# Mutating an antibody Fv against RNA polymerase subunit sigma-70

The target is an RNA polymerase sigma-70 subunit from Eubacteriales, or possibly one domain of it.

Target sequence: MIDTIEKIKQGDLKAFEILFNEYKDKAFKTAYLITHNKDISEDIVQETFTACYLNIKKLKHPEYFKTWFYKILTRNAWKYSAKLKQEVAIDNIYDKVEEINFKNTQHNIEYFDNPTLNEEIKKLNINLQTTLILYYYNELTVKEIAKVMQCFEGTVKSRLHTARNKLKNALAENNFFMEGL

The site is largely helical and mixes aromatic and aliphatic side chains with polar and positively charged ones. The binder is an antibody Fv, made of a VH and a VL chain.

Starting design: VH: EVQLQESGPSLVKPSQTLSLTCSVTGDSKSSDEWSWIRKFPGNKLEYMGYIFFGGFRNYHPSLKSRISITRDTSKNQHYLQLSSVTTEDTATYYCANLPLIYWGEGTLVTVSA VL: DIVLTQSPATLSVTPGDSVSLSCRASQSDLIALHWYQQKSHESPRLLIKYEDELESGIPSRFSGSGSGTDFTLSINSVETEDFGMYFCQQASGGLATFGGGTKLEIK

Co-folded model of the target and the binder:
């Protein structure tokens, strides 16, 4: 783990492949939960791992790799998510009939195995959404999320509280039971 | 010491495909991670794209429809193909490793009728 | 996309002068900034990596500084061999981008 990071700093591609295989599936699903686009998520993951390879020498303490990695991943996902929203708005002006095709999202990528819950998460602003994903899906601590999102731990706790309340209210209106929130 | 050398035509006609080869020699520790960069008249550098381990590729968005970067690890070579060239593609083309530490000598490619 | 703006475009100096070249980035988060020299008819050569780390084999008269969005390459006592183009380059996880360059020329 730490030895793997030190080998990567020396340009060892076999060590990098070990790191890639460990993080790739979680990284992809995290990117997908934020962007809701499979092809863009592949690009985000590839760019994130390339950034890690090129910049890993700046990581002075290998034990911080996880938060450093997710910081890069979320920044890339936010960049692409902003581009997608701009693109969809333009397409909606021209191709109103084709908006139905965007609704055919694959169930196999969804985090909670519940389409209604996932639709409600998508309605949250990007900060609430990202906080929720990092906490519940990626199982990061409040301290780690604060580092990833460059905010105070109190802000993370507040965002989790707000996100949970919004989900509870929305799902109660749909007669959905929310376990563990 | 890693050495890189570009090869290919110095003159290409508009609408044709530019094909360049980068040959790698020397004591290379790594790797199949390679970049293509070009320098336009007026000294503007443009990073065209790269190929990374496992066949990962990333291309400049303005080139994405007409660029291809590939490699042959058994020959220690990697390749650039740029289709449908115009006079605006006239530049000195460089290959480099992905971190941009080792650069080839560069090859001037002129696109003209 | 991260835009790098270099200034000045041209800097005319006499050997022995000390100079500073500027590179400004359009965003500060998660970038690494490197400096290259390119002399006439040569390939780019890495001078400074990670804002301020001198590359092995580069003379100590070269130094880098800066953080956030503002970065500087300094040359103490310019030598005749230092004339040429200087580029900054960023690594952020997307494709690398380069500044427009500063031409260091003899006065």
């Amino acid at each position: 783990m730490i030895d793997t990071i030190e080998k990567i700093k020396q340009g060892d591609l076999k060590a990098f492949e070990i790191l890639f295989n460990e993080y790739k599936d979680k990284a992809f699903k995290t990117a997908y939960l934020i962007t809701h686009n499979k092809d863009i998520s592949e690009d985000i993951v590839q760019e994130t791992f390339t950034a890690c390879y090129l910049n890993i020498k700046k990581l002075k303490h290998p034990e911080y790799f996880k938060t450093w990695f997710y910081k890069i991943l979320t920044r890339n996902a936010w960049k692409y998510s902003a581009k997608l929203k701009q693109e969809v708005a333009i397409d909606n002006i021209y191709d109103k009939v084709e908006e139905i095709n965007f609704k055919n999202t694959q169930h196999n990528i969804e985090y909670f195995d519940n389409p209604t819950l996932n639709e409600e998460i998508k309605k949250l602003n990007i900060n609430l959404q990202t906080t929720l994903i990092l906490y519940y899906y990626n199982e990061l601590t409040v301290k780690e999320i604060a580092k990833v999102m460059q905010c105070f731990e109190g802000t993370v706790k507040s965002r989790l509280h707000t996100a949970r309340n919004k989900l509870k209210n929305a799902l109660a209106e749909n007669n959905f039971f929310m376990e563990g929130l | 010491e890693v050495q890189l050398q570009e090869s290919g035509p110095s003159l290409v006609k508009p609408s044709q495909t530019l094909s360049l080869t980068c040959s790698v020699t020397g004591d290379s520790k790594s790797s199949d991670e390679w970049s293509w960069i070009r320098k336009f008249p007026g000294n503007k550098l443009e990073y065209m794209g790269y190929i990374f381990f496992g066949g990962f590729r990333n291309y400049h968005p303005s080139l994405k429809s007409r660029i291809s970067i590939t490699r042959d690890t058994s020959k220690n070579q990697h390749y650039l193909q740029l289709s449908s060239v115009t006079t605006e593609d006239t530049a000195t083309y460089y290959c480099a490793n992905l971190p941009l530490i080792y650069w080839g000598e560069g090859t001037l490619v002129t696109v003209s009728a | 996309d991260i835009v790098l703006t270099q200034s000045p475009a041209t800097l005319s100096v006499t050997p022995g002068d000390s100079v500073s070249l500027s590179c400004r980035a359009s965003q500060s988060d998660l970038i690494a900034l490197h400096w290259y020299q390119q002399k006439s008819h040569e390939s780019p050569r890495l001078l400074i990596k990670y804002e301020d780390e001198l590359e092995s084999g580069i003379p100590s008269r070269f130094s880098g500084s800066g953080s956030g969005t503002d970065f500087t390459l300094s040359i103490n006592s310019v030598e005749t061999e230092d004339f040429g183009m200087y580029f900054c380059q960023q690594a952020s996880g997307g494709l690398a981008t380069f500044g427009g360059g500063t031409k260091l020329e003899i006065k």

Residues are numbered sequentially along each chain, without an antibody numbering scheme. At the start, VH covers target F16, E17, F20, Q46, T50, Y53 and L54, while VL meets target L54, N55, K57 and K58.

All structures and binding effects described here are computed, and none is measured. Each mutant is built from and compared with the reference, the best design up to that point.

## VH R57→I

With VH R57→I in CDR-H2, the mutant ranks better and becomes the reference. Both residues hydrogen bond to target Q46 through their backbone, so that bond does not require arginine. The unchanged contact leaves the gain unexplained.

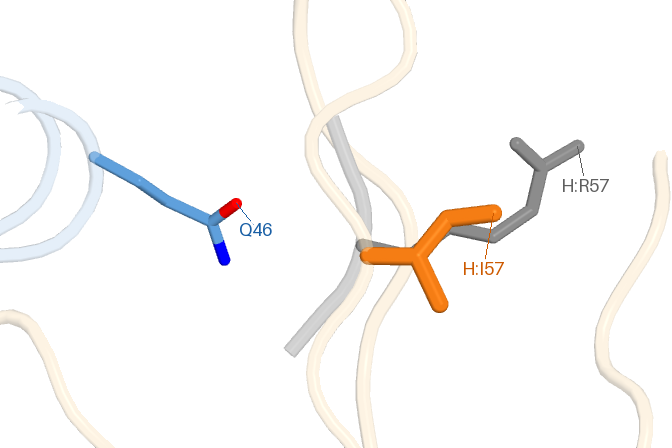
VH R57→I beside target Q46, with the old side chain in gray, the new one in orange and the target in blue. Each close-up shows one of several predicted models, with close polar atoms joined by dashes; some don't hold up in repeat predictions, and the text doesn't count them.

## VL A32→S

VL A32→S in CDR-L1 ranks better and is carried forward. Alanine only grazes target N55 and K58, whereas serine hydrogen bonds to N55. The added hydroxyl probably helps by giving that amide a partner while taking up little extra room.

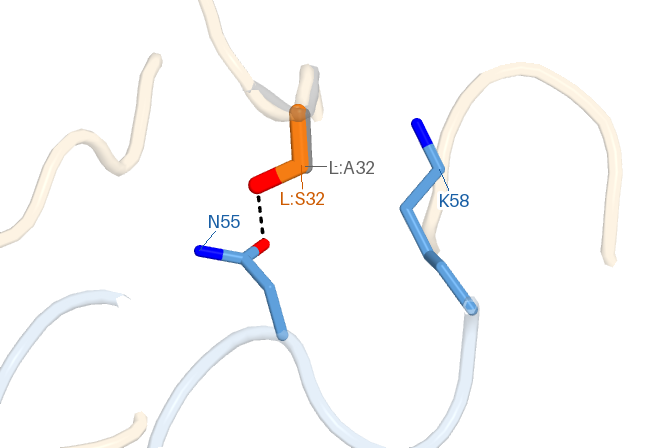
VL A32→S with target N55 and K58.

## VH F53→L

The CDR-H2 mutation VH F53→L ranks far worse. Phenylalanine lies against target F16, E17 and F20, and with leucine the Fv has no reliably predicted placement. Leucine is also hydrophobic, but it may lack the broad, flat face needed to span two target rings.

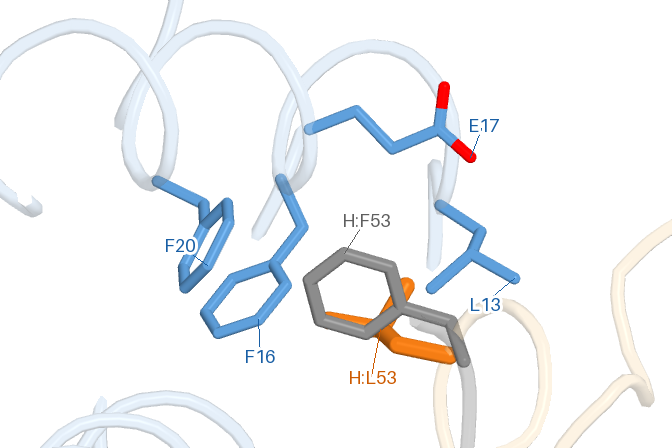
VH F53→L laid onto the reference pose, with target L13, F16, E17 and F20.

## VL Y50→G

VL Y50→G in CDR-L2 gives a mutant that ranks far worse. Tyrosine hydrogen bonds to the backbone of target L54 and rests against target K57 and K58, whose long carbon chains suit an aromatic ring. Glycine has no side chain to do either job, which likely explains why the mutant's pose is uncertain.

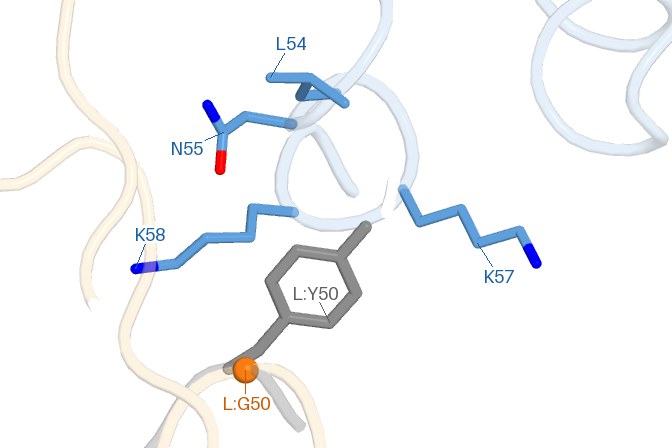
VL Y50→G laid onto the reference pose, with target L54, N55, K57 and K58.

## VH F52→W

With VH F52→W in CDR-H2, the design ranks far worse. Phenylalanine nestles among target F16, T50 and Y53, but tryptophan makes no consistent contact. The pose shifts, VH Y50 loses both its hydrogen bond and its packing with target T50, and VH P99 leaves target L54. The larger ring system may simply not fit.

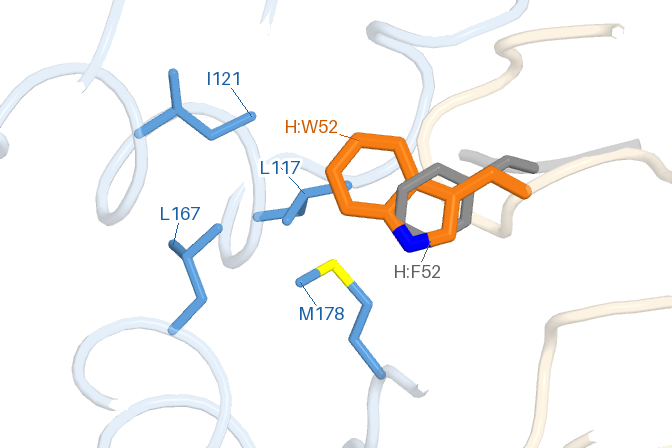
VH F52→W, with the reference laid onto the mutant's pose and target L117, I121, L167 and M178 drawn.

## VL S32→E

VL S32→E ranks far worse, so serine stays. In place of a defined hydrogen bond to target N55, the mutant offers no trustworthy pose. Glutamate can also accept hydrogen bonds, but its length or charge probably suits this spot poorly, since the small, neutral alanine and serine are both accommodated.

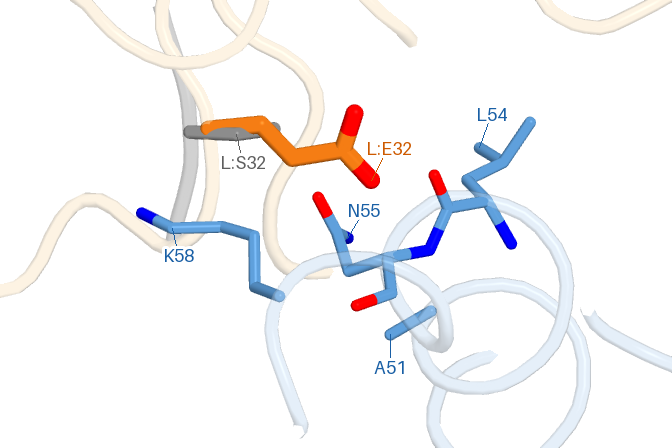
VL S32→E laid onto the reference pose, with target A51, L54, N55 and K58.

## VL D29→T

In CDR-L1, VL D29→T ranks far worse. Aspartate only brushes target R75, yet the threonine mutant cannot be placed with confidence. So light a contact does not explain the drop, although attraction to the arginine's positive charge or an effect on loop shape could contribute.

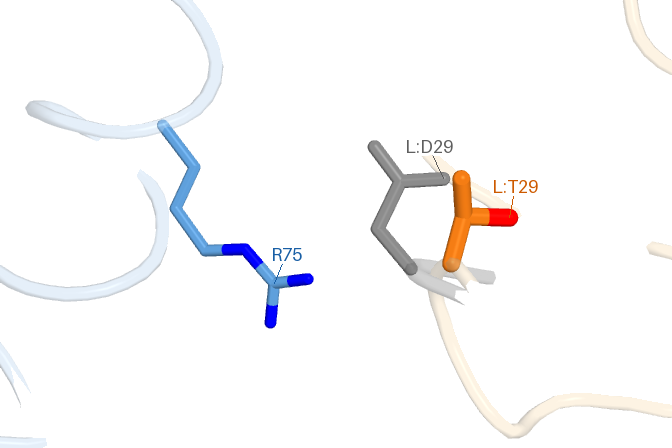
VL D29→T laid onto the reference pose, with target R75.

## VL D29→V

The VL D29→V mutant ranks far worse, and aspartate is retained near target R75. Again no dependable pose emerges. Valine and threonine both remove a negative charge and add a branch next to the backbone, so these two mutants cannot tell us which change matters.

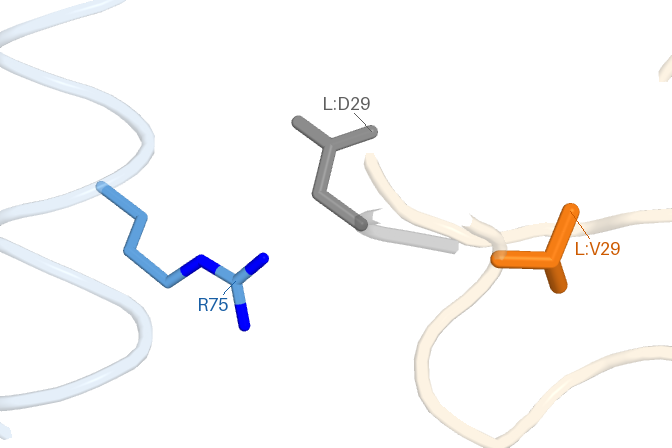
VL D29→V laid onto the reference pose, with target R75.

## VL A91→Q

VL A91→Q in CDR-L3 ranks worse. Alanine sits just within reach of target L54 and N55. With glutamine the pose shifts, the new residue skims target Y135 and T141 instead, and VH Y50 loses a hydrogen bond to target Q46. The original arrangement may lack room for the longer side chain.

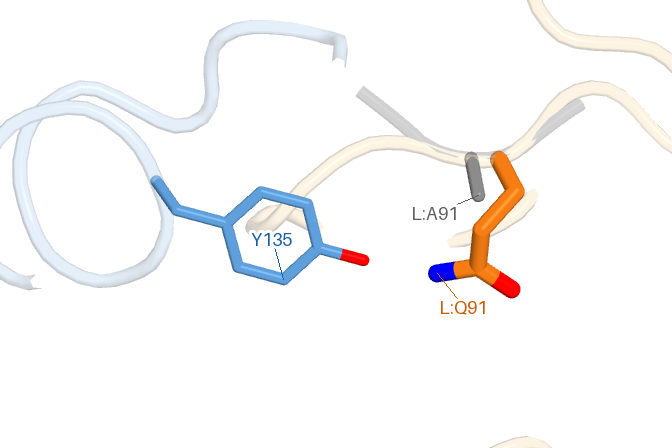
VL A91→Q, with the reference laid onto the mutant's pose and target Y135 drawn.

## VH P99→R

The CDR-H3 mutation VH P99→R ranks better and joins VH I57 and VL S32 in the reference. Proline leans on target L54. Arginine instead lies against target Y53 and hydrogen bonds to the backbones of target I8, K9 and Y53. Its long reach and several hydrogen bond donors probably help by linking two separate stretches of the target chain. Packing also grows elsewhere, as VH F52 meets target L13 and VL A91 settles against target L54.

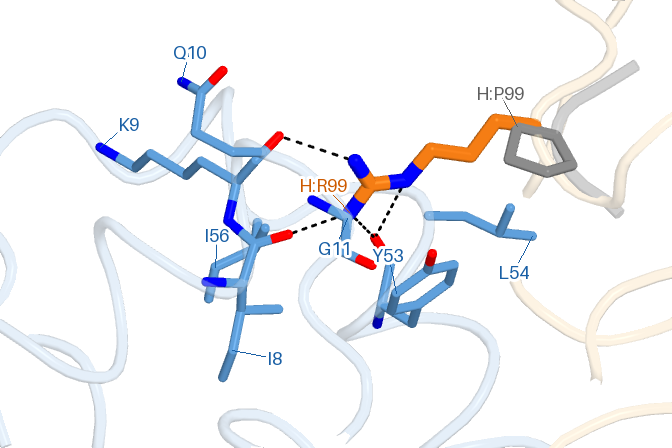
VH P99→R with target I8, K9, Q10, G11, Y53, L54 and I56.

## VL I31→S

With VL I31→S in CDR-L1, the mutant ranks far worse. In the reference, isoleucine fits against target N55, I72 and R75, and its backbone hydrogen bonds to target K58. Serine could in principle keep that bond, but no reliable pose is found. The loss of nonpolar bulk is the likely cause.

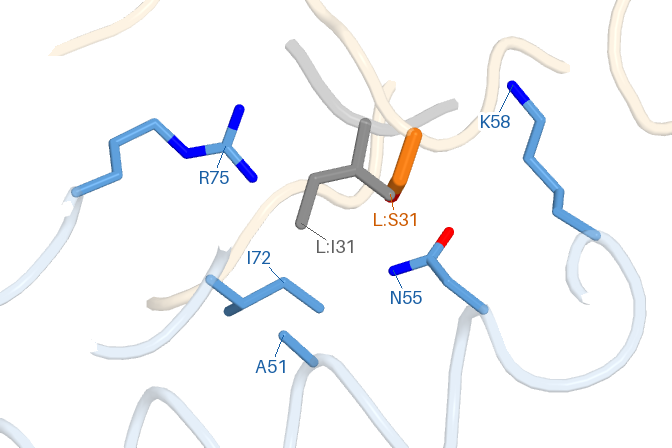
VL I31→S laid onto the reference pose, with target A51, N55, K58, I72 and R75.

## VH F53→L alongside VH R99

Made in the reference that now carries VH R99, VH F53→L ranks worse. Of phenylalanine's three target partners, F16, E17 and F20, leucine keeps only F16. The pose shifts and VH F52 loses target L13. VL K49 also moves away from the like-charged target K57, but any relief is evidently too small to compensate. These contacts support the idea that the ring covers surface that leucine cannot.

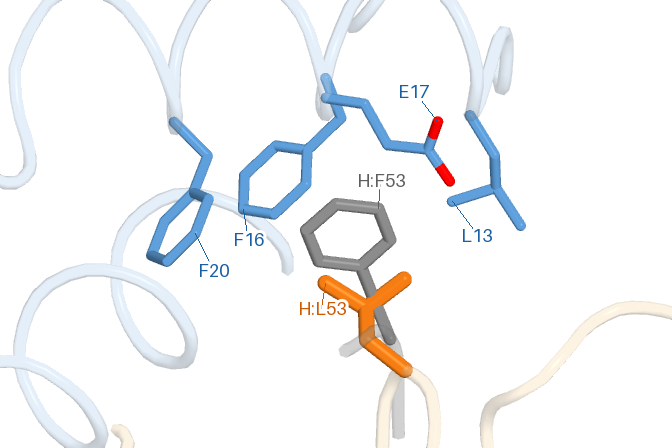
VH F53→L with target L13, F16, E17 and F20.

## VH E33→Q

VH E33→Q in CDR-H1 ranks about the same and is not adopted. Glutamine both hydrogen bonds to target Y53 and rests against it, as glutamate does, suggesting that the charge is dispensable. Packing of VH F52 with target L13 and of VL A91 with target L54 disappears without an evident cost.

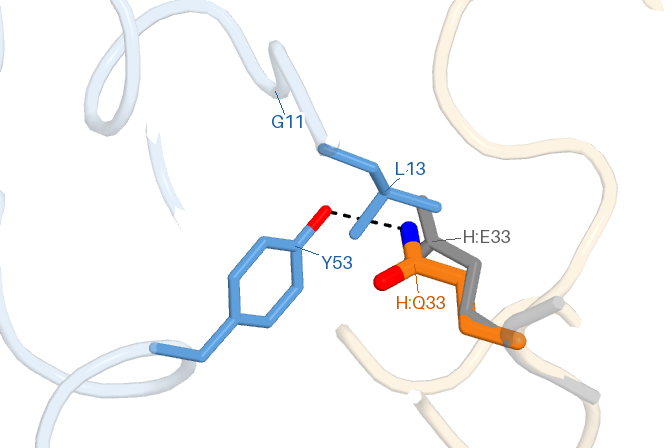
VH E33→Q with target G11, L13 and Y53.

## VL G94→A

VL G94→A in CDR-L3 leaves the ranking essentially unchanged, and the reference keeps glycine. The added methyl turns a marginal contact with target E47 into real packing, while VL A91 loses its backbone hydrogen bond to target N55. The gain and the loss may cancel.

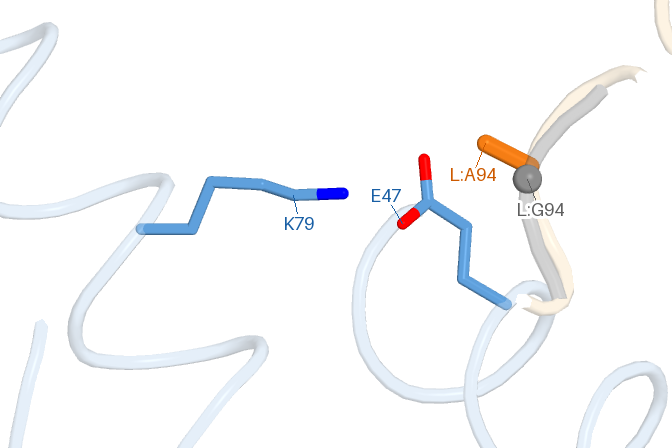
VL G94→A with target E47 and K79.

## VH F52→R

VH F52→R in CDR-H2 ranks far worse. Phenylalanine sits among target L13, F16, T50 and Y53, a mostly nonpolar patch that is probably a poor home for a charge. The mutant takes a different pose, with arginine only grazing target Y135, Y136 and E139.

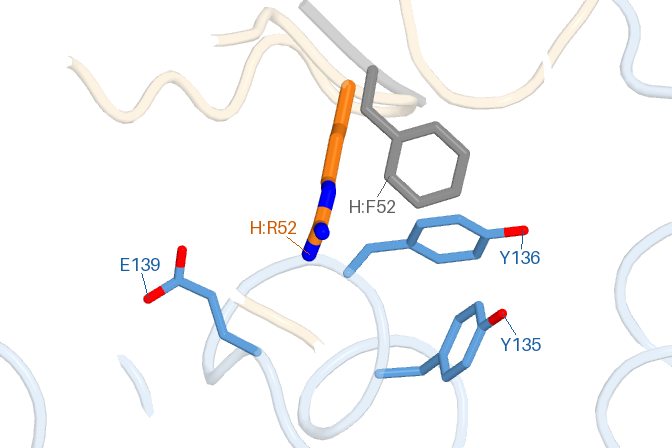
VH F52→R, with the reference laid onto the mutant's pose and target Y135, Y136 and E139 drawn.

## VL S32→A

VL S32→A, a return to the starting residue, ranks worse, so the reference keeps serine. The hydrogen bond to target N55 gives way to faint contact with N55 and K58. Nearby, VL D29 loses a backbone hydrogen bond to target R75, and VL I31 parts from target I72. Serine therefore seems to help seat the surrounding loop as well as making its own bond.

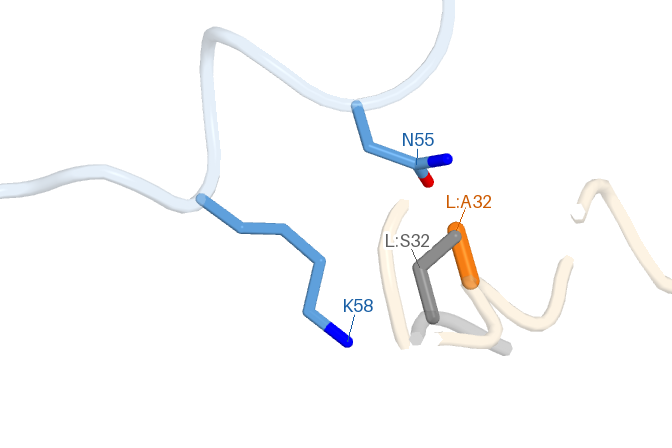
VL S32→A with target N55 and K58.

## The final design

The best design carries VH R57→I, VH P99→R and VL A32→S. It ranks far better than the start, and its interface is predicted with confidence.

Final design: VH: EVQLQESGPSLVKPSQTLSLTCSVTGDSKSSDEWSWIRKFPGNKLEYMGYIFFGGFINYHPSLKSRISITRDTSKNQHYLQLSSVTTEDTATYYCANLRLIYWGEGTLVTVSA VL: DIVLTQSPATLSVTPGDSVSLSCRASQSDLISLHWYQQKSHESPRLLIKYEDELESGIPSRFSGSGSGTDFTLSINSVETEDFGMYFCQQASGGLATFGGGTKLEIK

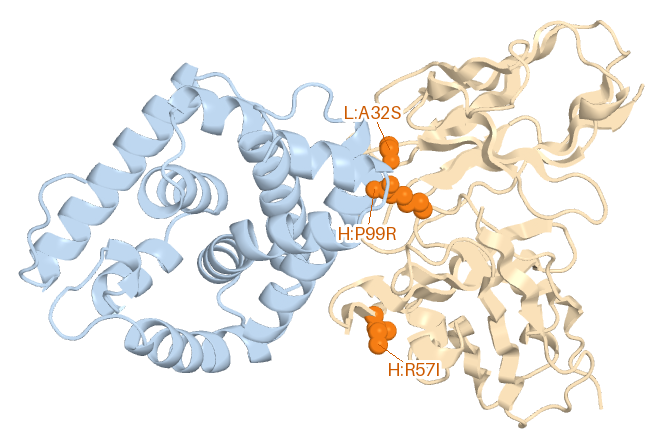
The whole final complex, with the target in pale blue, the binder in pale orange and the side chains that differ from the start as orange spheres.

## What this target wants from a binder

The predictions favor an aromatic CDR-H2, with VH F52, F53 and F56 together covering target L13, F16, F20 and Y53, and VH Y50 bonding to target Q46 and T50. They prefer arginine to proline at VH 99, where it reaches the target backbone, and isoleucine to arginine at VH 57. Either glutamate or glutamine serves at VH 33.

On VL, they favor nonpolar bulk at I31, a small hydrogen bonding side chain at S32, aspartate at position 29 and tyrosine at position 50. VL E51 and E53 form modelled salt bridges with target K58 and K57, respectively, though neither is tested by mutation.

The predictions argue against a larger or charged residue at VH 52, leucine at VH 53, long polar side chains at VL 32 or 91, threonine or valine at VL 29, and trimming VL I31 or Y50.